# Side-chain requirements of a nanobody against a PilZ domain protein

A loop methionine, with its flexible, hydrophobic side chain, distinguishes the site considered here on a PilZ domain-containing protein from Acidobacteriota. The binder is a nanobody, numbered sequentially along its chain. All structures and outcomes below are computed predictions, untested by experiment.

Target sequence: MQRTRYPERRRTVRLPLQIPVKVRCRLPEGETIDLQASTYVISAHGALLLMDTPLIPGQSVRIFNEMTAESAECHVTSLREKRERRFVGVTFTSPNTDFWHIVFPKSGTRQAVRSPQTGALVPPGFRQDDHNQF

Starting nanobody: QVQLQESGGGLVQAGGSLRLSCAASGNTSSINLVGWYRQAPGKEREFVAGIINGVLIYADSVKGRFTISRDNAKNTVYLQMNSLKPEDTAVYYCAAVLFGQTPFYWGQGTQVTVSS

Predicted complex (target, then binder):
């Protein structure tokens, strides 16, 4: 299960943080629209977004971190639907490891992220190579 | 559904320190993100520091000088501000986002003034 057929570049640590974002997309007619969403999982290289609106893999978008008001260019890498919710994967078009203002732990370090409150929503479809226990 | 009350603002000389408090009430068990924003006169409100799922996040302008913390038993979030500069002068707002939601809840703000 943890082993995949993909290269080891998939070892990037993923954190289950729900950061509010705005997604700016260009429609085929050239019109720009803004969509409200949140991250479901983040990494140093992008995020998995929870959205009500589908985006097309390969599509370019601008993601606004609504926590900090910063933005970055991304491209859509995946679309997955689960229980009537849409999960959209995005990757930063250019390296932007500080976009989330989080120092991501290296693969194999203790995972520091844990909600002290109840009600944390963790995406069931994401597996990480990091340690699950603190 | 969540109410936020800031306290601890005031006047301080450059190089000094202040500690802000944000008491949360209402549906506090559903808070996903809680943190501090500030708005200086004539400027847009900007992020200062936050806690999301136990992870501490800081704006670059305050990293190393400000520390955010939480006392879950008191439902209170703190912002310890050290090495204050005149450019830190602003109204500081506590803010929260609940799980499964995107709108922000805001407190009323507390004034911080750093004199040179």
């Amino acid at each position: 299960m943890q082993r995949t057929r993909y290269p080891e570049r998939r070892r990037t640590v993923r954190l289950p943080l729900q950061i509010p974002v705005k997604v700016r997309c260009r429609l085929p007619e050239g019109e720009t629209i803004d969509l409200q969403a949140s991250t479901y999982v983040i990494s140093a290289h992008g995020a998995l977004l929870l959205m009500d609106t589908p985006l097309i893999p390969g599509q370019s978008v601008r993601i606004f971190n609504e926590m900090t008001a910063e933005s970055a260019e991304c491209h859509v890498t995946s679309l997955r639907e689960k229980r009537e919710r849409r999960f959209v994967g995005v990757t930063f078009t250019s390296p932007n490891t500080d976009f989330w203002h989080i120092v991501f732990p290296k693969s194999g370090t203790r995972q520091a992220v844990r909600s002290p409150q109840t009600g944390a929503l963790v995406p069931p479809g994401f597996r990480q190579d990091d340690h699950n226990q603190f | 559904q969540v109410q936020l009350q800031e306290s601890g603002g005031g006047l301080v000389q450059a190089g000094g320190s202040l500690r802000l408090s944000c008491a949360a009430s209402g549906n506090t068990s559903s808070i996903n993100l809680v943190g501090w924003y500030r708005q200086a006169p004539g400027k847009e409100r900007e992020f200062v520091a936050g806690i999301i799922n136990g992870v501490l996040i800081y704006a670059d302008s305050v990293k190393g000088r400000f520390t955010i913390s939480r006392d879950n038993a008191k439902n209170t979030v703190y912002l310890q501000m050290n090495s204050l500069k005149p450019e830190d002068t602003a109204v500081y707002y506590c803010a929260a986002v609940l799980f499964g939601q995107t709108p922000f809840y805001w407190g009323q703000g507390t004034q911080v003034t750093v004199s040179s």

Initially, the binder's Leu33, Tyr37, Phe47 and Ile57 gather around that methionine, target Met67. Each mutant is made from and compared with the baseline, the best design so far.

## 1. Asn32Pro, Ile52Gly and Gly54Ser

Together, Asn32Pro in CDR1 and Ile52Gly and Gly54Ser in CDR2 rank far worse than the baseline. Asn32 hydrogen-bonds to the target's Gln18 backbone, Ile52 rests against target Leu17, Gln18 and Ile19, and Gly54 grazes the surface. The mutant has no reliable pose, plausibly because proline lacks the amide and glycine the bulk, though the effects cannot be separated.

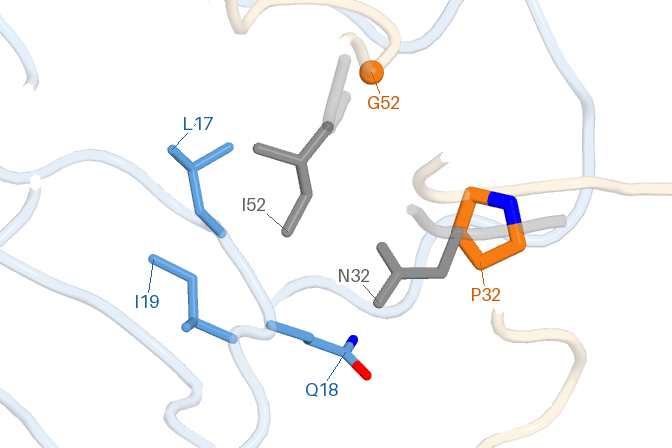
Ile52Gly and Asn32Pro overlaid on the baseline pose, with old side chains gray, new ones orange, and target Leu17, Gln18 and Ile19 blue. The close-ups each come from a single predicted structure, whose polar contacts are dashed; the text goes by what most predictions agree on, which may be fewer bonds.

## 2. Val55Thr

Val55Thr makes predicted affinity far lower. The CDR2 valine lies against target Leu17 and Ile102, whereas the mutant cannot be placed confidently. Threonine has nearly the same shape, which suggests that this hydrophobic patch poorly tolerates a hydroxyl in place of a methyl.

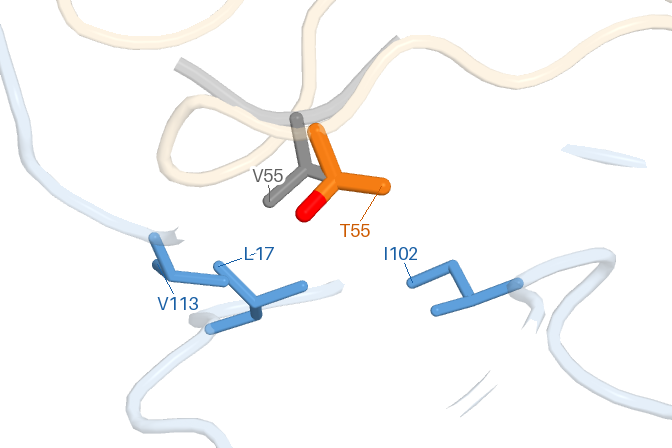
Val55Thr overlaid near target Leu17, Ile102 and Val113.

## 3. Thr102Ile

Thr102Ile, in CDR3, scores far below the baseline. Threonine contacts target Ala37, and no convincing complex emerges with isoleucine. The larger side chain may not fit there.

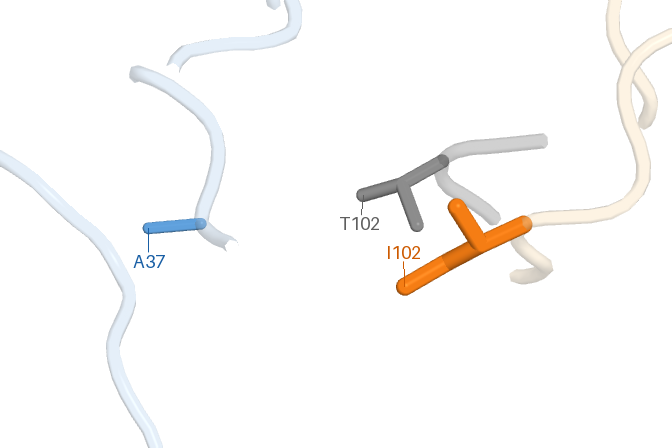
Thr102Ile overlaid beside target Ala37.

## 4. Phe99Arg

With Phe99Arg, the nanobody is far less likely to bind, by the model. This CDR3 ring only brushes target Gln18 and Ser115, yet a long, charged replacement leaves the pose uncertain. Such light contacts do not explain the loss.

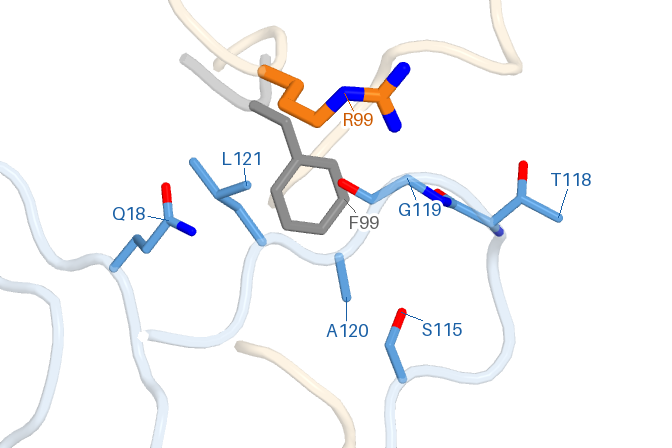
Phe99Arg overlaid near target Gln18, Ser115 and Leu121.

## 5. Phe99Asn

Phe99Asn ranks far worse, again without a dependable pose. Since a small neutral amide also fails, arginine's charge is unlikely to be the whole explanation. The ring may support the conformation of CDR3.

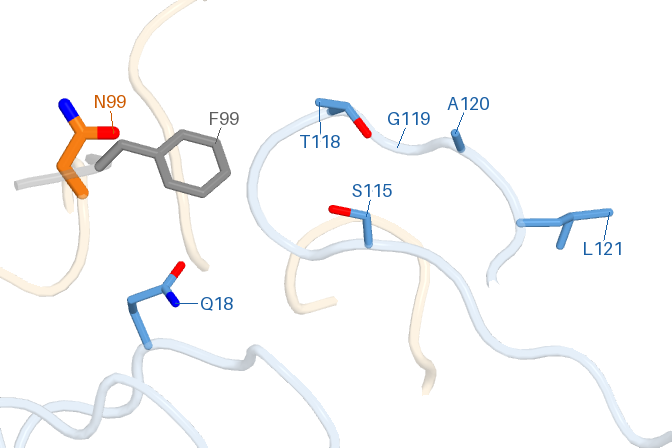
Phe99Asn near target Gln18, Ser115 and Leu121.

## 6. Ile31Gln

Ile31Gln makes the modelled interaction much weaker. Ile31 has no persistent target contact, so contacts cannot account for the mutant's uncertain placement. A hydrophobic residue here might help organize CDR1.

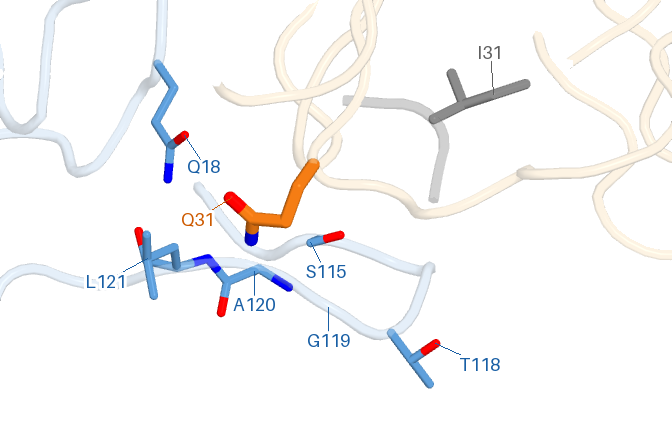
Ile31Gln overlaid with target Gln18, Ser115 and Leu121 in view.

## 7. Gly54Gln, Ile57Gln and Phe104Arg

The combination of Gly54Gln, Ile57Gln and Phe104Arg scores far below the baseline. Gly54 is peripheral, but Ile57 in CDR2 nestles against target Met67, His101 and Ile102, and Phe104 in CDR3 covers target Pro20. No clear binding mode remains, perhaps because polar side chains replace this nonpolar packing.

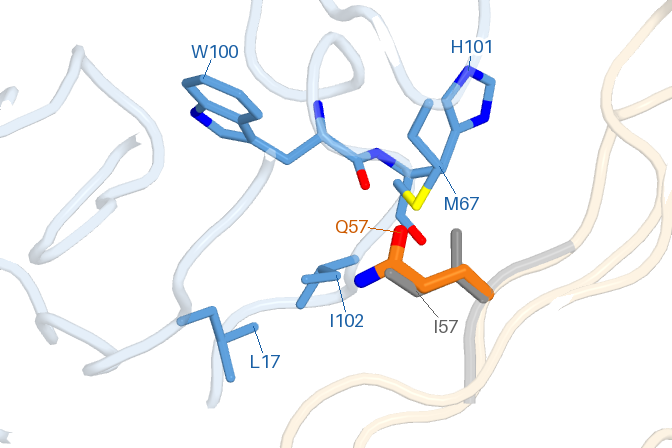
Ile57Gln overlaid among target Met67, His101 and Ile102.

## 8. Leu56Ala, Ile57Thr and Phe104Arg

With Leu56Ala, Ile57Thr and Phe104Arg, predicted affinity is far lower. Leu56 makes no lasting target contact, so suspicion falls on lost packing at binder positions 57 and 104. The pose is unresolved, however, and no substitution is isolated.

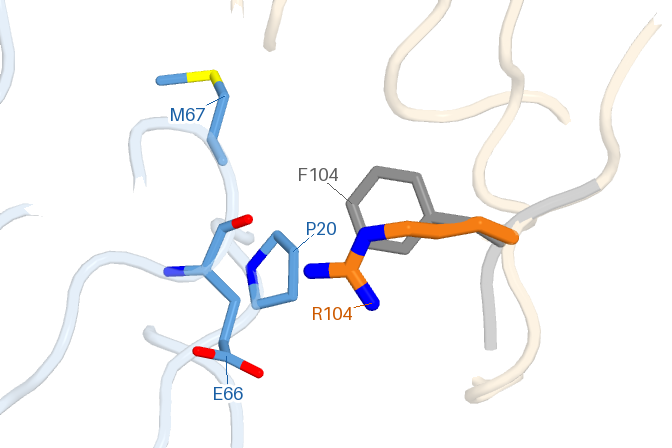
Phe104Arg overlaid near target Pro20, Glu66 and Met67.

## 9. Asn53Trp, Tyr58Thr and Phe104Leu

The mutant carrying Asn53Trp, Tyr58Thr and Phe104Leu ranks far worse. In CDR2, Asn53 lies against target Leu17 and Arg114, while Tyr58 skims target His101. Tryptophan may crowd the site, or leucine may cover target Pro20 less well, but there is no trustworthy pose to decide between these explanations.

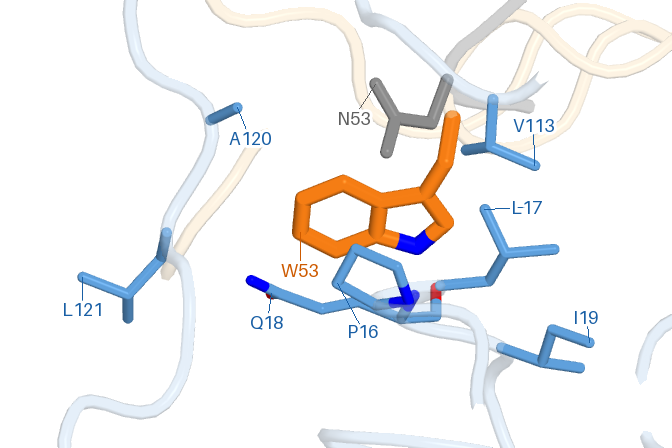
Asn53Trp overlaid near target Pro16, Leu17 and Gln18.

## 10. Gly54Asp

Gly54Asp scores above the baseline and is carried forward. Glycine lightly touches target Ser115 and Pro116, whereas aspartate holds no steady contact, so the interface offers no direct explanation. Replacing a flexible glycine may steady CDR2.

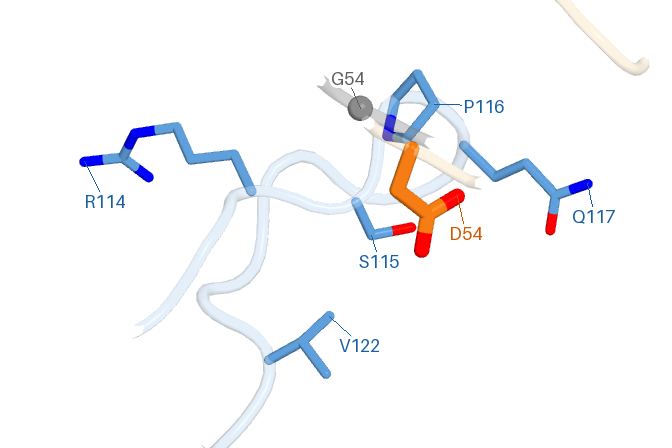
Gly54Asp near target Arg114, Ser115 and Pro116.

## 11. Asp54Tyr

Asp54Tyr leaves predicted affinity about the same, and aspartate stays. Tyrosine reaches target Val122, adding a contact without evident benefit. A negative charge therefore seems unnecessary at this position.

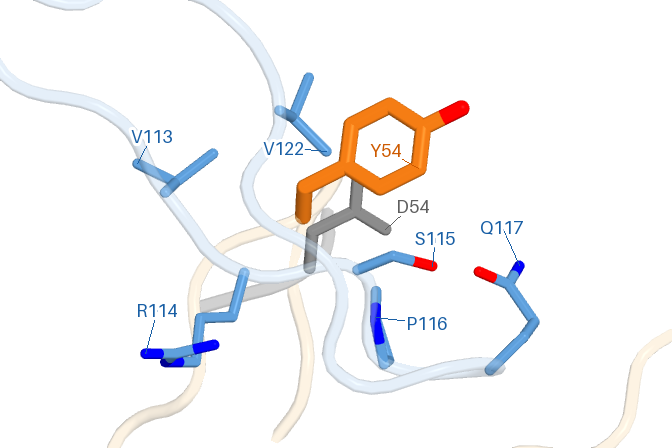
Asp54Tyr near target Arg114, Pro116 and Val122.

## 12. Gly100Phe

Gly100Phe ranks about level with the baseline and is not retained. The CDR3 glycine grazes target Gln18; phenylalanine hydrogen-bonds to it through its own backbone and leans on target Gln18 and Leu50. The pose also shifts, which may offset these gains.

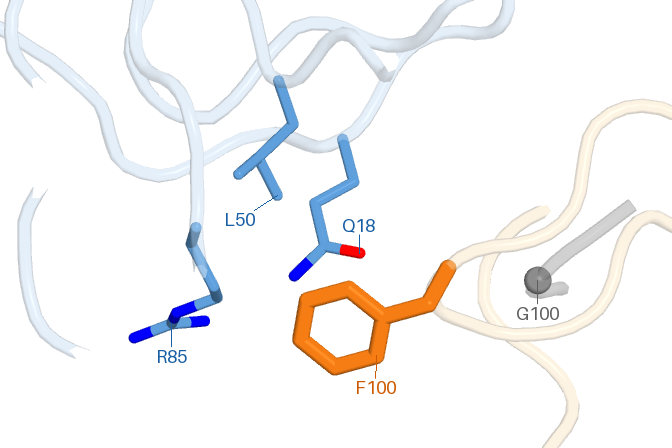
Gly100Phe with target Gln18, Leu50 and Arg85.

## 13. Asn32Tyr

Asn32Tyr is far less likely to bind, by the model. Asparagine's hydrogen bond to the target's Gln18 backbone gives way to an undefined pose. A short amide probably fits this close approach better than a bulky ring.

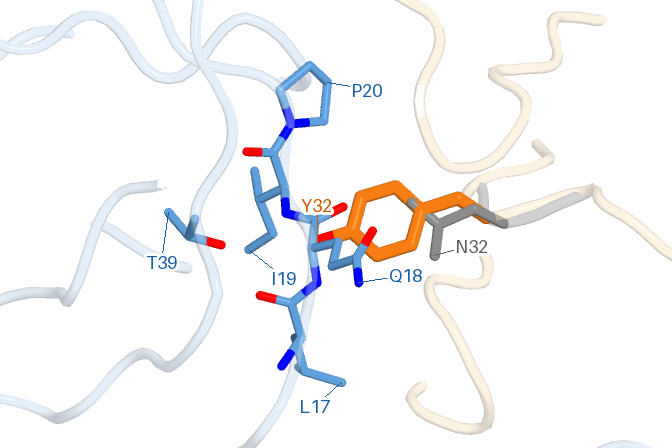
Asn32Tyr overlaid near target Gln18, Ile19 and Pro20.

## 14. Ile52Val, Asn53Gln and Thr102Pro

With Ile52Val, Asn53Gln and Thr102Pro, the modelled interaction gets stronger, and all three join Asp54 in the baseline. Gln53 keeps the contact with target Leu17 and adds hydrogen bonds to the backbone of target Pro16 and Gln18, plausibly through its longer reach. Val52 touches target Leu17 and Ile19 more lightly than isoleucine does, and Pro102 meets target Pro20 instead of Ala37. The new bonds are an attractive explanation, but no single substitution can be credited.

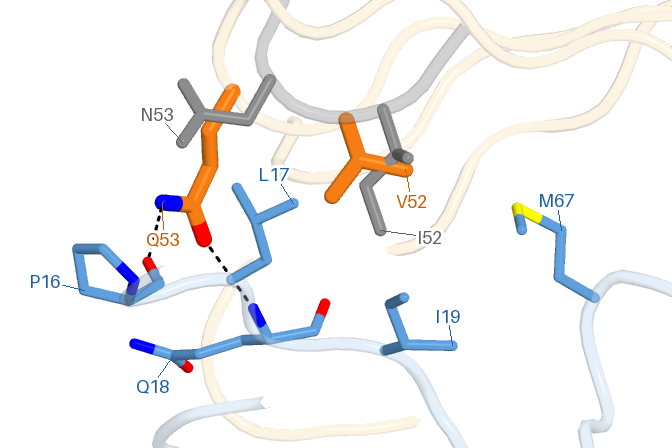
Asn53Gln and Ile52Val beside target Pro16, Leu17, Gln18 and Ile19.

## 15. Ile57Gln, Gln101Phe and Phe104Asn

Ile57Gln, Gln101Phe and Phe104Asn together score far below the baseline. Gln101 in CDR3 only skirts target Gln36, Ala37 and Ser38, whereas Ile57 and Phe104 supply packing around target Met67 and Pro20. The pose is again unreliable, consistent with a need for at least one of those hydrophobic side chains.

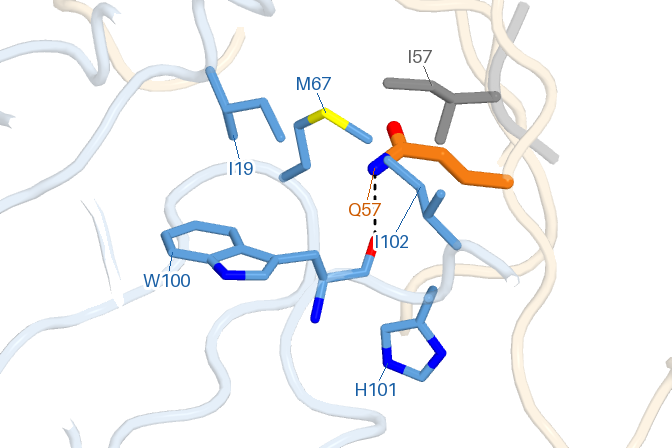
Ile57Gln near target Met67, His101 and Ile102.

## 16. Leu33Thr, Val55Ile and Tyr58Lys

With Leu33Thr, Val55Ile and Tyr58Lys, predicted affinity is lower. Thr33 in CDR1 keeps target Met67 but loses Pro20. Ile55 adds target Val122 to its existing partners, and the Lys58 backbone hydrogen-bonds to target His101. Elsewhere, binder Val52 gains packing against target Met67, while binder Phe99 loses it against target Gln18. Reduced hydrophobic cover at position 33 may outweigh the additions, although this is not isolated.

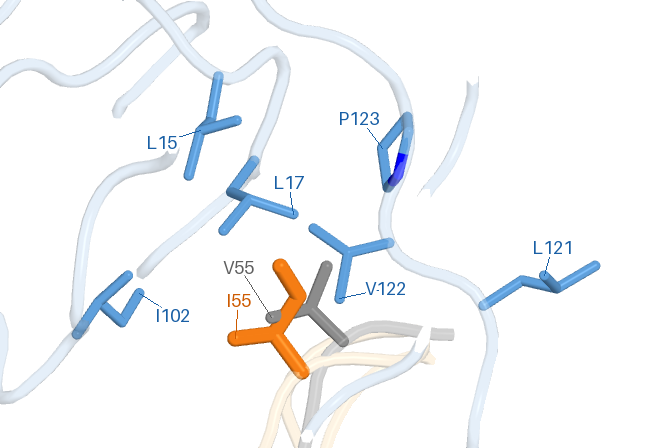
Val55Ile among target Leu17, Ile102, Val122 and Pro123.

## 17. Leu98Lys

Leu98Lys ranks better and is retained. Neither side chain at this CDR3 position consistently contacts the target, and binder Phe99 loses its packing against target Gln18, so contacts do not explain the gain. Lysine may suit a solvent-facing position better.

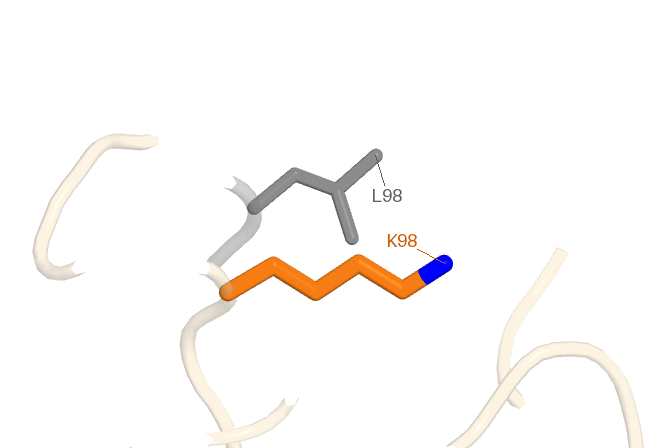
Leu98Lys, with no target residue near enough to draw.

## What the target favors

The best design combines Ile52Val, Asn53Gln, Gly54Asp, Leu98Lys and Thr102Pro. It ranks far better than the start, and its interface is predicted with confidence.

Final nanobody: QVQLQESGGGLVQAGGSLRLSCAASGNTSSINLVGWYRQAPGKEREFVAGIVQDVLIYADSVKGRFTISRDNAKNTVYLQMNSLKPEDTAVYYCAAVKFGQPPFYWGQGTQVTVSS

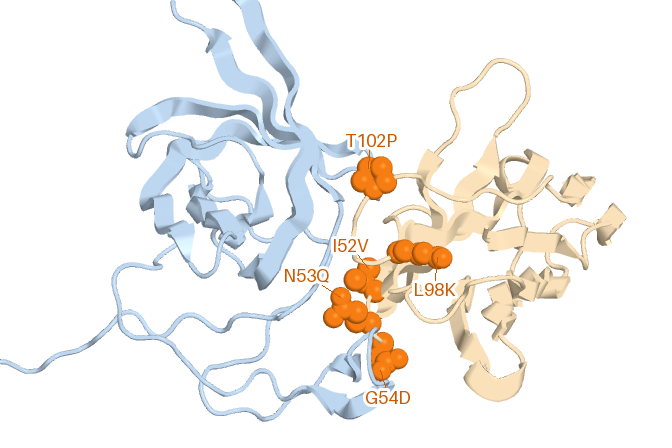
The final complex, with the target pale blue, the binder pale orange and substituted side chains as orange spheres.

The predictions favor hydrophobic cover of target Met67 by binder Leu33, Tyr37, Phe47, Val52 and Ile57, extended by Val55 against target Leu17 and Ile102, and by Phe104 against target Pro20. They also favor polar side chains that reach the target's backbone. In the final complex, binder Asn32 bonds to target Gln18, Tyr37 to target Met67, Gln53 to target Pro16 and Gln18, and Asp54 now to target Arg114, although tyrosine serves about as well at position 54 in an earlier background. In CDR3, the favored design has Lys98 free of steady contact and Pro102 now against target Gln36.

The predictions argue against polar replacements for binder Ile31, Val55 and Phe99, a bulky ring at position 32, isoleucine at position 102, and making positions 57 and 104 polar together. Added contacts alone do not ensure higher predicted affinity, and a residue that scarcely meets the target may still need to be kept.